# Designing a minibinder against a BFN domain-containing protein

One lysine stands out at this site, offering a binder both a long hydrocarbon stem to lean on and a positive tip to pair with. It belongs to the target, a BFN domain-containing protein from Verrucomicrobiota, and sits on a helix beside a group of largely nonpolar strands.

Target sequence: MKTEVVPVEVMGILPTGPQGFAVFLGNEEKVFVINVDSYVGRAIAMALRGERNERPLTHELIGLIFEALSINIERVVINELRSNTYYARLILRAENEVHKKIVEIDARPSDCLTLAIQAKRPVFVSQEVWEEVEDMSELLEKMREAQRKQEREKDEPPEPPLFGEEPT

Starting binder, 86 residues: GRRERIRELLREALRRIMRRLGLLNEEFREIFEEGLDLVEEFVERYGNDPDFDPNDPNERANAFLRLLRRLLDARDRIARRRAARQ

In silico complex, binder last:
């Protein structure tokens, strides 16, 4: 654990086609994008809105299983970018009165993000990945401006930035 | 062929972006016309790039985002030009 990390948050989410979403991750210094499939993108959007209705969906179910087994999500680290593919580690803490164990699982960043958001746990990016990612902050701001303009013209309650169903 | 598949992908991306921008008729037309030129520019670029796979969802998403960026830049230029004429 000698690698420095940068804390990040989900700054927005945008449908990019019928099968996917772009998730904007970052902070005040930089924002970058991870592309995720539609199922995970919807799960992330629901989690960002704090929605907890109906039967638990897959990621919610995983969280309930962790809770039942006294497993805590400590953090997520997006730790590698290789051949345009991001890799992540889900870091768990399992403990009882006798033992404390840290478990690191290699998993898709999309699943890790969903779990972390639902559990309200921090997300980090390794310094190496942070230095490699393209800054998409300007694109995010332009999309936010476009969304605000549409909302004012419709006189509707504001929606989360860049969230919406993909037109067919 | 490959170039026609790429064109089809980019034209669909253009349509999706234009729907999301929700523009007035005159602004829409100018941005859309520039968008058609951009589609042909991207077809040439990606068609000459053997590493671009139009069937890869990640490549498709990245192409969408690149086209979106260019269209938003065009919208800003067109809006400034129209304001300067008044």
């Amino acid at each position: 654990m000698k690698t420095e990390v940068v804390p990040v948050e989900v700054m927005g989410i945008l449908p990019t086609g019928p099968q996917g979403f772009a998730v904007f991750l970052g902070n005040e210094e930089k924002v970058f994008v991870i592309n995720v499939d539609s199922y995970v993108g919807r799960a992330i959007a629901m989690a960002l809105r704090g929605e907890r209705n109906e039967r638990p969906l897959t990621h919610e179910l995983i969280g309930l299983i962790f809770e039942a087994l006294s497993i805590n999500i400590e953090r997520v680290v997006i730790n590698e970018l290789r051949s345009n593919t991001y890799y992540a580690r889900l870091i768990l803490r399992a403990e009882n009165e006798v033992h404390k164990k840290i478990v690191e699982i290699d998993a898709r960043p999309s699943d890790c993000l969903t779990l972390a958001i639902q559990a309200k746990r921090p997300v980090f990016v390794s310094q190496e990945v942070w230095e490699e990612v393209e800054d998409m902050s300007e694109l995010l701001e332009k999309m936010r401006e476009a969304q605000r303009k549409q909302e004012r013209e419709k006189d509707e309650p504001p929606e989360p930035p860049l969230f919406g169903e993909e037109p067919t | 062929g490959r170039r026609e598949r790429i064109r089809e992908l980019l034209r669909e991306a253009l349509r999706r972006i234009m729907r999301r921008l929700g523009l007035l008729n005159e602004e829409f037309r100018e941005i859309f016309e520039e968008g058609l030129d951009l589609v042909e520019e991207f077809v040439e670029r990606y068609g000459n790039d053997p590493d671009f796979d139009p069937n890869d969802p990640n490549e498709r998403a990245n192409a969408f985002l690149r086209l979106l960026r260019r269209l938003l830049d065009a919208r800003d230029r067109i809006a400034r030009r129209r304001a300067a004429r008044q």

That lysine is K142. Binder helix 3 meets it with L72, D73 and D76, and lays A61, F64, L65 and L68 across the target's N35, T16, A22, L139 and M143. Binder helix 1 reaches the target's G17 and P15 through R16 and R20. All structures and changes in binding here are computed, and none has been checked by measurement. Each variant is built from the baseline, the best design so far, and compared with it.

Variant 1. Does R19Y/A61Y/F64Q gain or lose affinity for the target? Prediction: It loses a great deal, and the baseline stands. Binder A61 and F64 rest on target N35 and T16, while R19 only grazes target Q150. The variant cannot be placed reliably, so we can only infer that a bulky ring at 61 or a polar amide at 64 may spoil the fit.

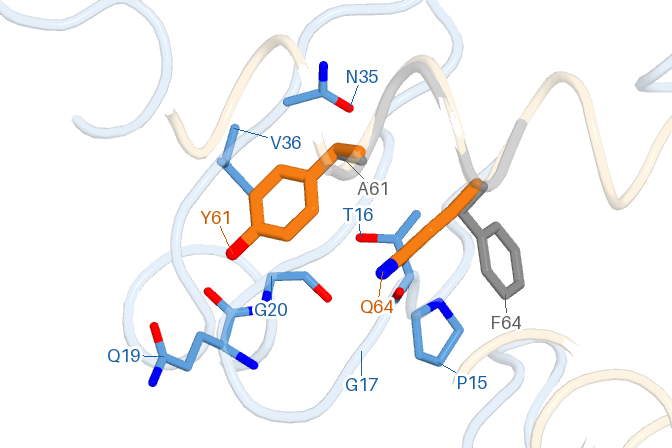
A61Y/F64Q near target T16, G17 and N35, with old side chains gray, new ones orange and target residues blue. Each close-up shows one of several predicted models, with close polar atoms joined by dashes; the text follows the consensus of the predictions, so the two can differ.

Variant 2. Is R16L/E27D expected to strengthen or weaken binding? Prediction: Neither; binding stays about the same, and we keep the baseline. On helix 1, leucine only brushes target T16 and G17, where arginine lay against G17. Binder loop position 27 has no lasting contact either way. The arginine's contact therefore seems dispensable.

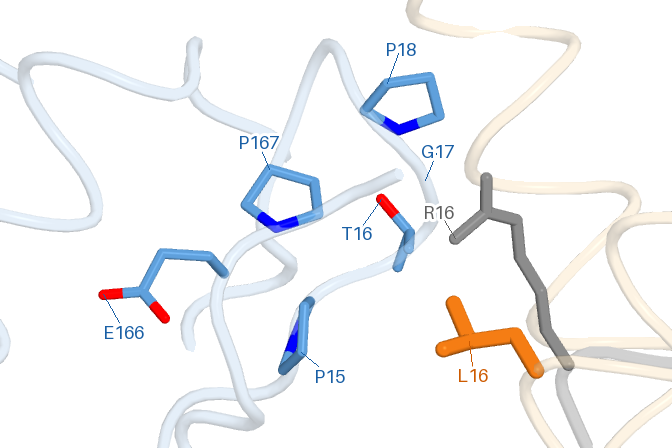
R16L beside target P15, T16, G17 and P18.

Variant 3. Does R16H/R20M/R69D retain less affinity than the baseline? Prediction: No, it retains about the same, and is not adopted. The binder shifts, with H16 still on target G17 and position 20 moving from target P15 and Q150 to M143. Reversing the charge at 69 exchanges a salt bridge to target E134 for one to K142. Binder R66 picks up target E134 while binder D76 loses its bridge, so the trades may cancel.

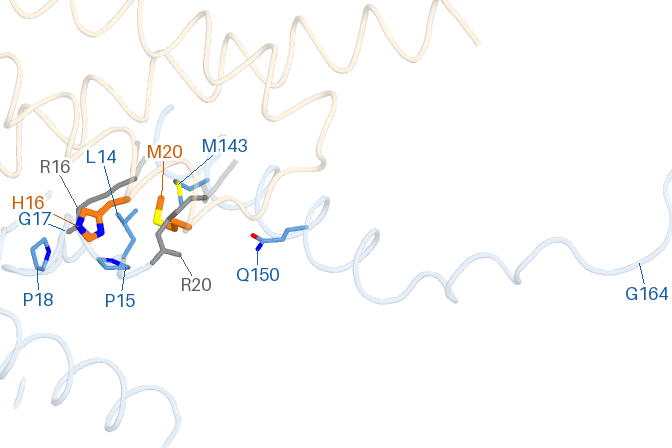
R16H/R20M with target P15, G17, M143 and Q150.

Variant 4. If we swap in R20Y/L21E, does the binder hold on any differently? Prediction: Yes, its hold weakens, so the baseline stays. Tyrosine spreads over target L14, P15, F163 and G164, but both helix 1 positions lose their backbone hydrogen bonds to target Q150. The new glutamate skims target M143 and A146, nonpolar neighbours that probably suit a charge poorly.

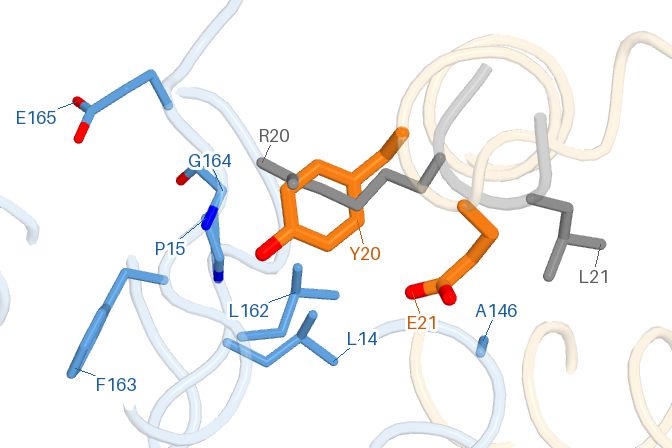
R20Y/L21E among target L14, P15, A146 and F163.

Variant 5. Does A61M/A79D gain or lose affinity? Prediction: It gains, and becomes the baseline. On helix 3, alanine 61 reaches only target N35, whereas flexible methionine extends across A22, V33, I34 and N35. Farther along, D79 forms a new salt bridge with target K149. The binder shifts, giving up hydrogen bonds to target N35 and Q150 but adding contacts with L14 and L139. Broader packing and the new charge pair could each contribute.

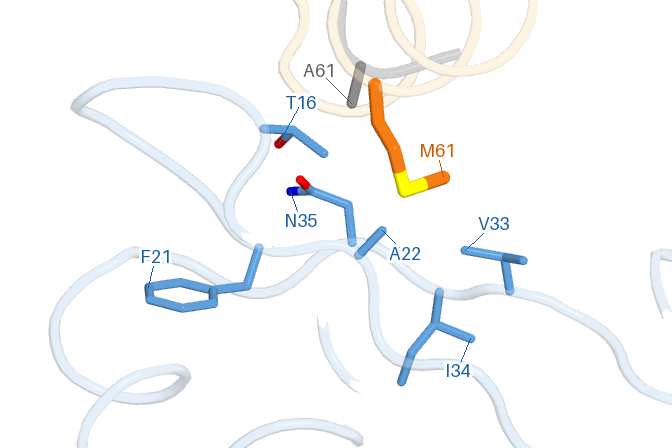
A61M against target A22, V33, I34 and N35.

Variant 6. Should R29T/R69L strengthen or weaken binding? Prediction: It weakens binding, and neither edit is kept. On helix 2, position 29 loses a faint touch on target F163. Binder R69 is by now only loosely engaged, and leucine there settles against target E138, L139 and K142, while binder F64 leaves target L14. Perhaps leucine covers charged groups without compensating them, though the two edits are not separated.

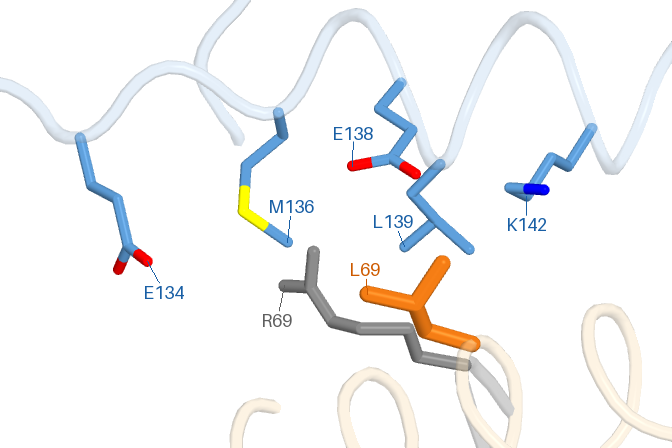
R69L near target E138, L139 and K142.

Variant 7. Does G22N/N25M retain less affinity than the baseline? Prediction: Yes, it retains less, and is set aside. Both edits lie in the loop after helix 1. Position 22 grazes target Q150 before and after, and position 25 has no steady partner. The contacts do not explain the loss, though the loop may need glycine's backbone freedom.

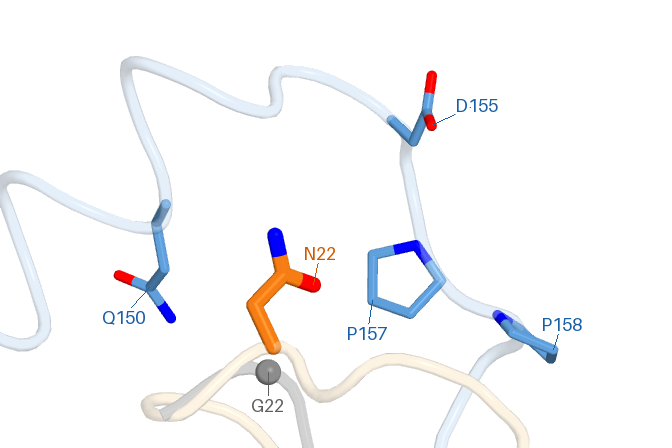
G22N near target Q150, D155 and P157.

Variant 8. With R16F/R20L swapped in, does the binder hold on differently? Prediction: Yes, it holds on better, and both edits enter the baseline. Phenylalanine covers target P15, T16 and G17, where arginine met only G17. Leucine keeps position 20 on target L14 and adds L162. Elsewhere, binder E59 gains a hydrogen bond to target N84. Nonpolar side chains plausibly suit this uncharged patch, but neither edit is tested alone.

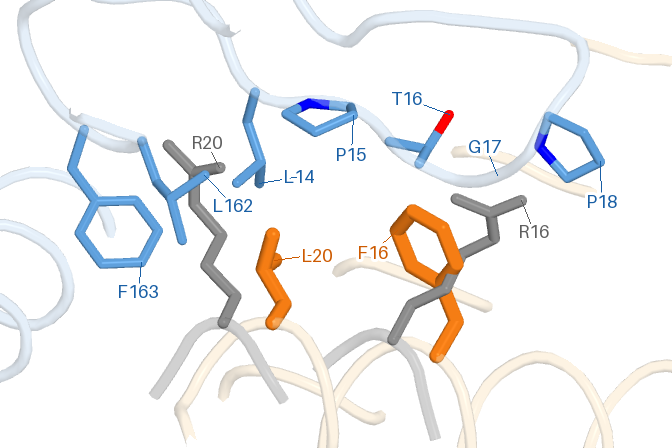
R16F/R20L with target L14, P15, T16, G17 and L162.

Variant 9. Is affinity gained or lost with F64S/R69I? Prediction: Much is lost, and the baseline stands. Serine hardly reaches target T16, which the phenylalanine ring covered. Isoleucine sits more firmly on target L139 than arginine did, yet contacts with target L162, N84 and M143 drop away elsewhere. A gap left by the ring is a likely cause, although isoleucine may share the blame.

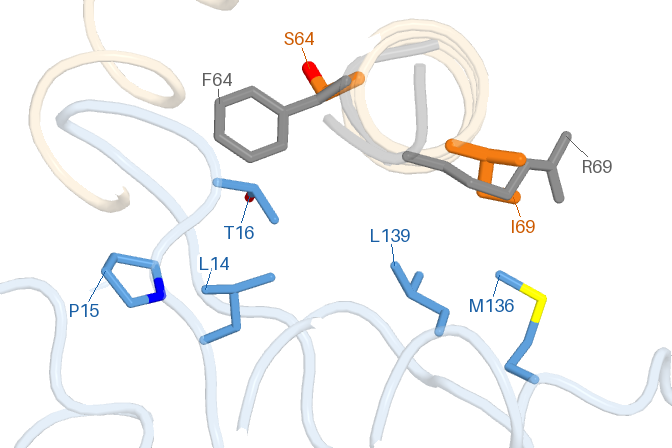
F64S/R69I near target T16, M136 and L139.

Variant 10. Is F16S/D73E expected to strengthen or weaken binding? Prediction: Neither; it stays about level, and the baseline is unchanged. Serine abandons target P15, T16 and G17, and glutamate on helix 3 fails to keep the salt bridge with target K142. The contacts do not explain why this costs so little. It does suggest that F16 was not the main source of the gain in variant 8.

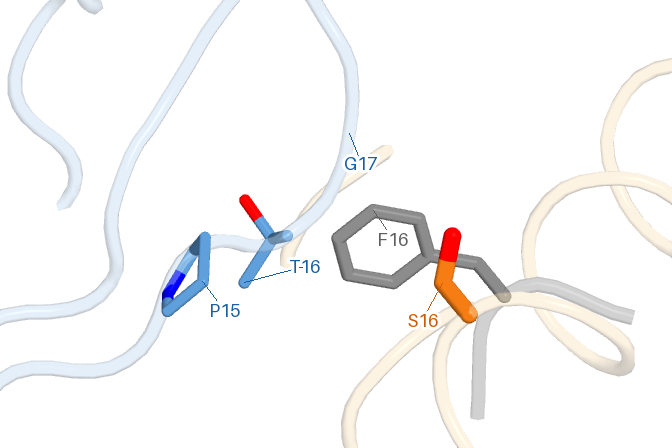
F16S beside target P15, T16 and G17.

Variant 11. Does F16I/F64Y/L65V retain less affinity? Prediction: Yes, far less, and we discard it. Binder L65 spans target A22, V33, M136 and L139, but valine, shorter and less comfortable in a helix, reaches only M136. Isoleucine at 16 keeps only target G17. Tyrosine at 64 stays on target T16, adding L14 and a hydrogen bond to the P15 backbone. Lost packing at 65 is a plausible cause, though the added hydroxyl could also carry a cost.

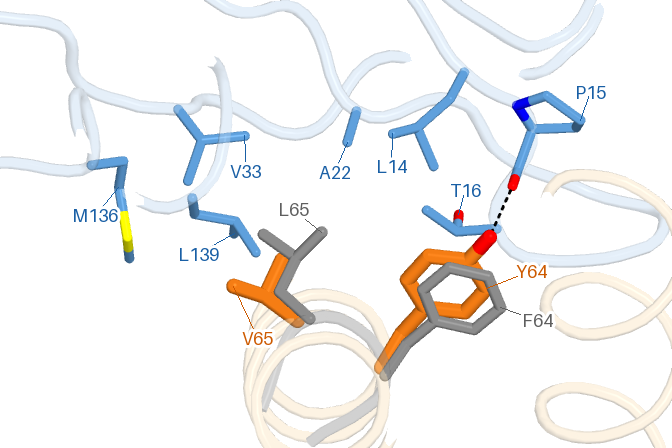
F64Y/L65V among target P15, T16, A22, V33 and M136.

Variant 12. If we introduce F16Y/R75A, does the binder's hold change? Prediction: Yes, it loosens, and the baseline remains. Tyrosine covers target P15, T16 and G17 just as phenylalanine does. Alanine on helix 3, however, removes the salt bridge from binder R75 to target E153. That missing pair is the more visible explanation, without being isolated.

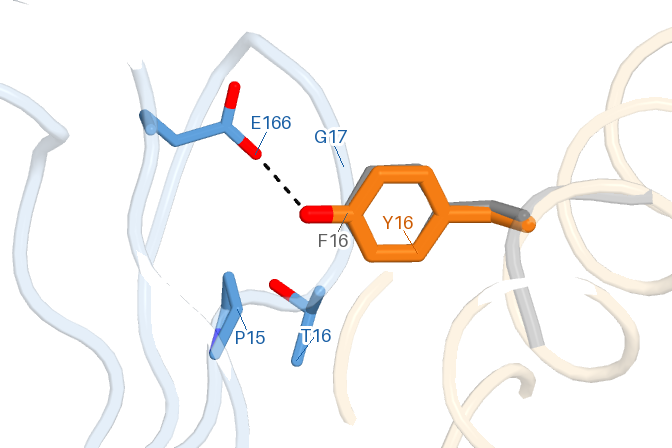
F16Y with target P15, T16, G17 and E166.

Variant 13. Does F16P/L20H/L65F gain or lose affinity? Prediction: It loses heavily, and is dropped. In the baseline, F16 and L20 cover the target strand from L14 to G17, and binder L65 fits between the target's strands and helix. No dependable arrangement emerges for the variant. Proline may disrupt helix 1, histidine adds polarity, and phenylalanine may be too large at 65.

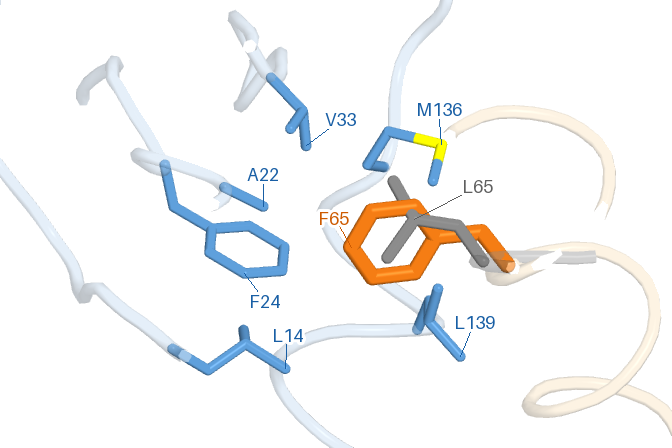
L65F among target A22, F24, V33, M136 and L139.

Variant 14. Should F16R/L65A/D73L strengthen or weaken binding? Prediction: It weakens binding greatly, so we keep the baseline. With no trustworthy placement, we must reason from the old contacts. Alanine is probably too small to span target A22, V33, M136 and L139, and leucine at 73 cannot form a salt bridge with target K142. Since earlier designs tolerate arginine at 16 and the loss of that bridge, suspicion falls mostly on L65A.

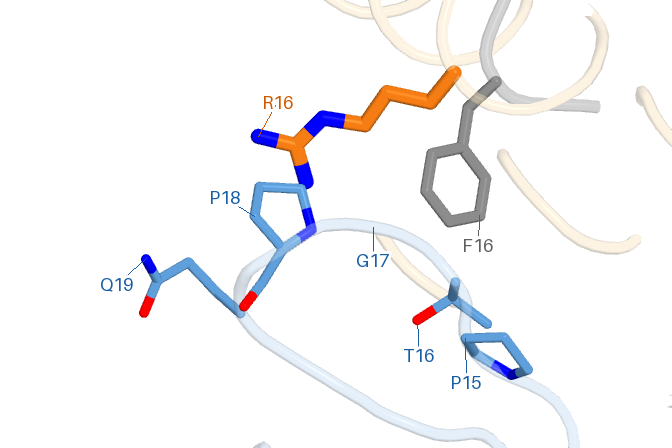
F16R, laid onto the earlier design's pose, near target P15, T16 and G17.

Variant 15. Does R15L/E59D/R69D retain less affinity than the baseline? Prediction: No, about the same, and it is not carried forward. Position 15 on helix 1 has no steady partner, and the shorter acid at 59 loses its hydrogen bond to target N84. Binder D69 lies closer on target L139 and pairs with K142, but binder D76 releases that lysine. As in variant 3, one bridge seems simply to replace another.

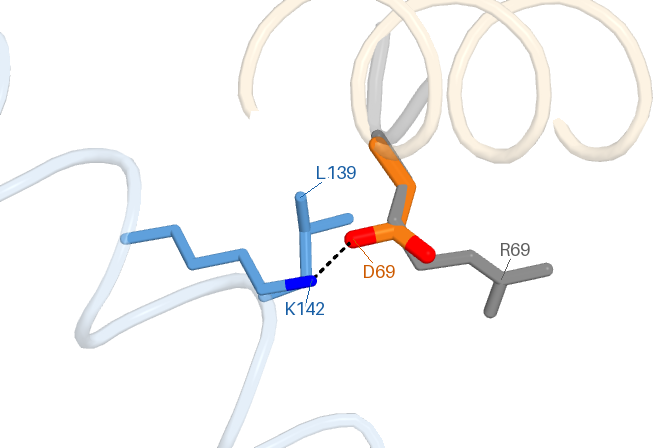
R69D beside target L139 and K142.

Variant 16. If we swap in L14H/N62M/R69D, does the binder hold on differently? Prediction: Yes, it holds on better, and all three edits join the baseline. Binder position 14 makes no lasting contact before or after. On helix 3, methionine replaces an unengaged asparagine and rests on target M136. Binder D69 again takes over target K142 from binder D76, and binder R66 pairs with target E134. Because the other R69D variants come out level, M62 is the likeliest contributor, though it is not isolated.

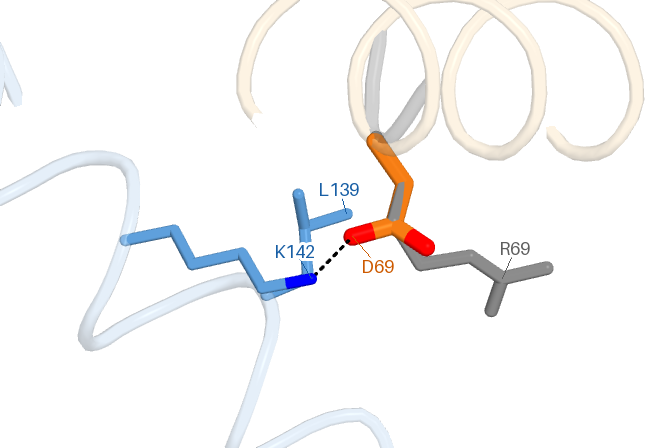
R69D with target L139 and K142.

Variant 17. Is affinity gained or lost with M62R/L65P/R66H? Prediction: It falls sharply, and the baseline stands. These helix 3 edits replace the methionine on target M136, the central leucine and the arginine paired with target E134. The variant finds no convincing position on the target. Proline lacks the backbone hydrogen that a helix needs, so it may distort the main binding surface.

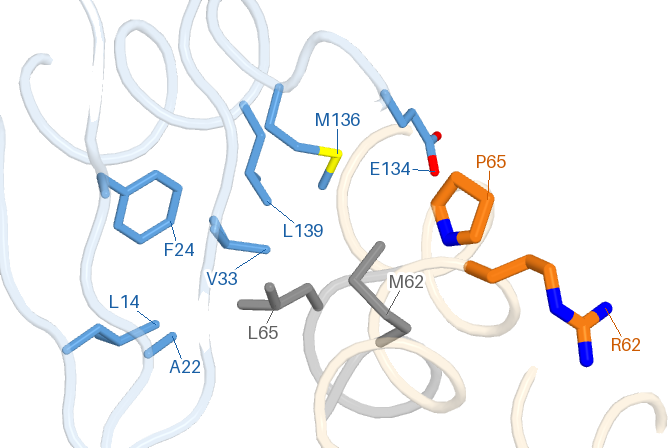
M62R/L65P, laid onto the earlier design's pose, near target V33, E134, M136 and L139.

Variant 18. Is M61A/M62R/R75A expected to strengthen or weaken binding? Prediction: It weakens binding, and is not kept. Alanine at 61 withdraws from target A22, V33 and I34, keeping only N35. Arginine at 62 trades packing on target M136 for a salt bridge with E134, and position 75 loses its bridge to target E153. The new charge pair apparently cannot repay these combined losses.

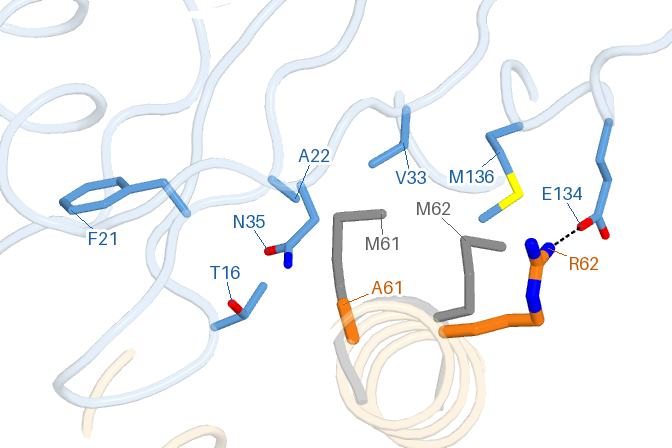
M61A/M62R with target A22, V33, N35, E134 and M136.

The best design is variant 16, which carries L14H/R16F/R20L/A61M/N62M/R69D/A79D and is predicted to bind far better than the start, with a confidently modelled interface.

Final binder: GRRERIRELLREAHRFIMRLLGLLNEEFREIFEEGLDLVEEFVERYGNDPDFDPNDPNERMMAFLRLLDRLLDARDRIDRRRAARQ

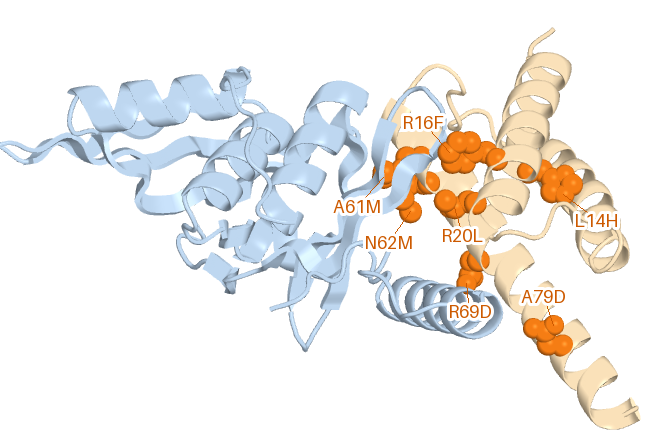
The whole final complex, with the target pale blue, the binder pale orange and side chains that differ from the start as orange spheres.

What, then, does this target want? The predictions favor a helix with a nonpolar face: methionine at 61 across target A22 and V33 to N35, methionine at 62 on target M136, phenylalanine at 64 on target T16, and leucine at 65 between the target's strands and helix. Binder L68 and L72 extend that face to target M143, although neither is varied. On helix 1, leucine at 20 appears to suit target L14, while position 16 accepts several quite different side chains.

Around this core, the predictions favor complementary charges: arginines at 66 and 75 for target E134 and E153, and aspartates at 69, 73, 76 and 79 for target K142 and K149. Merely changing which acid meets target K142 seems to add little. They disfavor variants that put proline in the binding helices, shrink 64 or make it polar, replace L65, remove R75, place an acid at 21 or alter the loop after helix 1. Because these edits all come in combinations, the warnings that recur, at binder positions 64 and 65, deserve the most weight.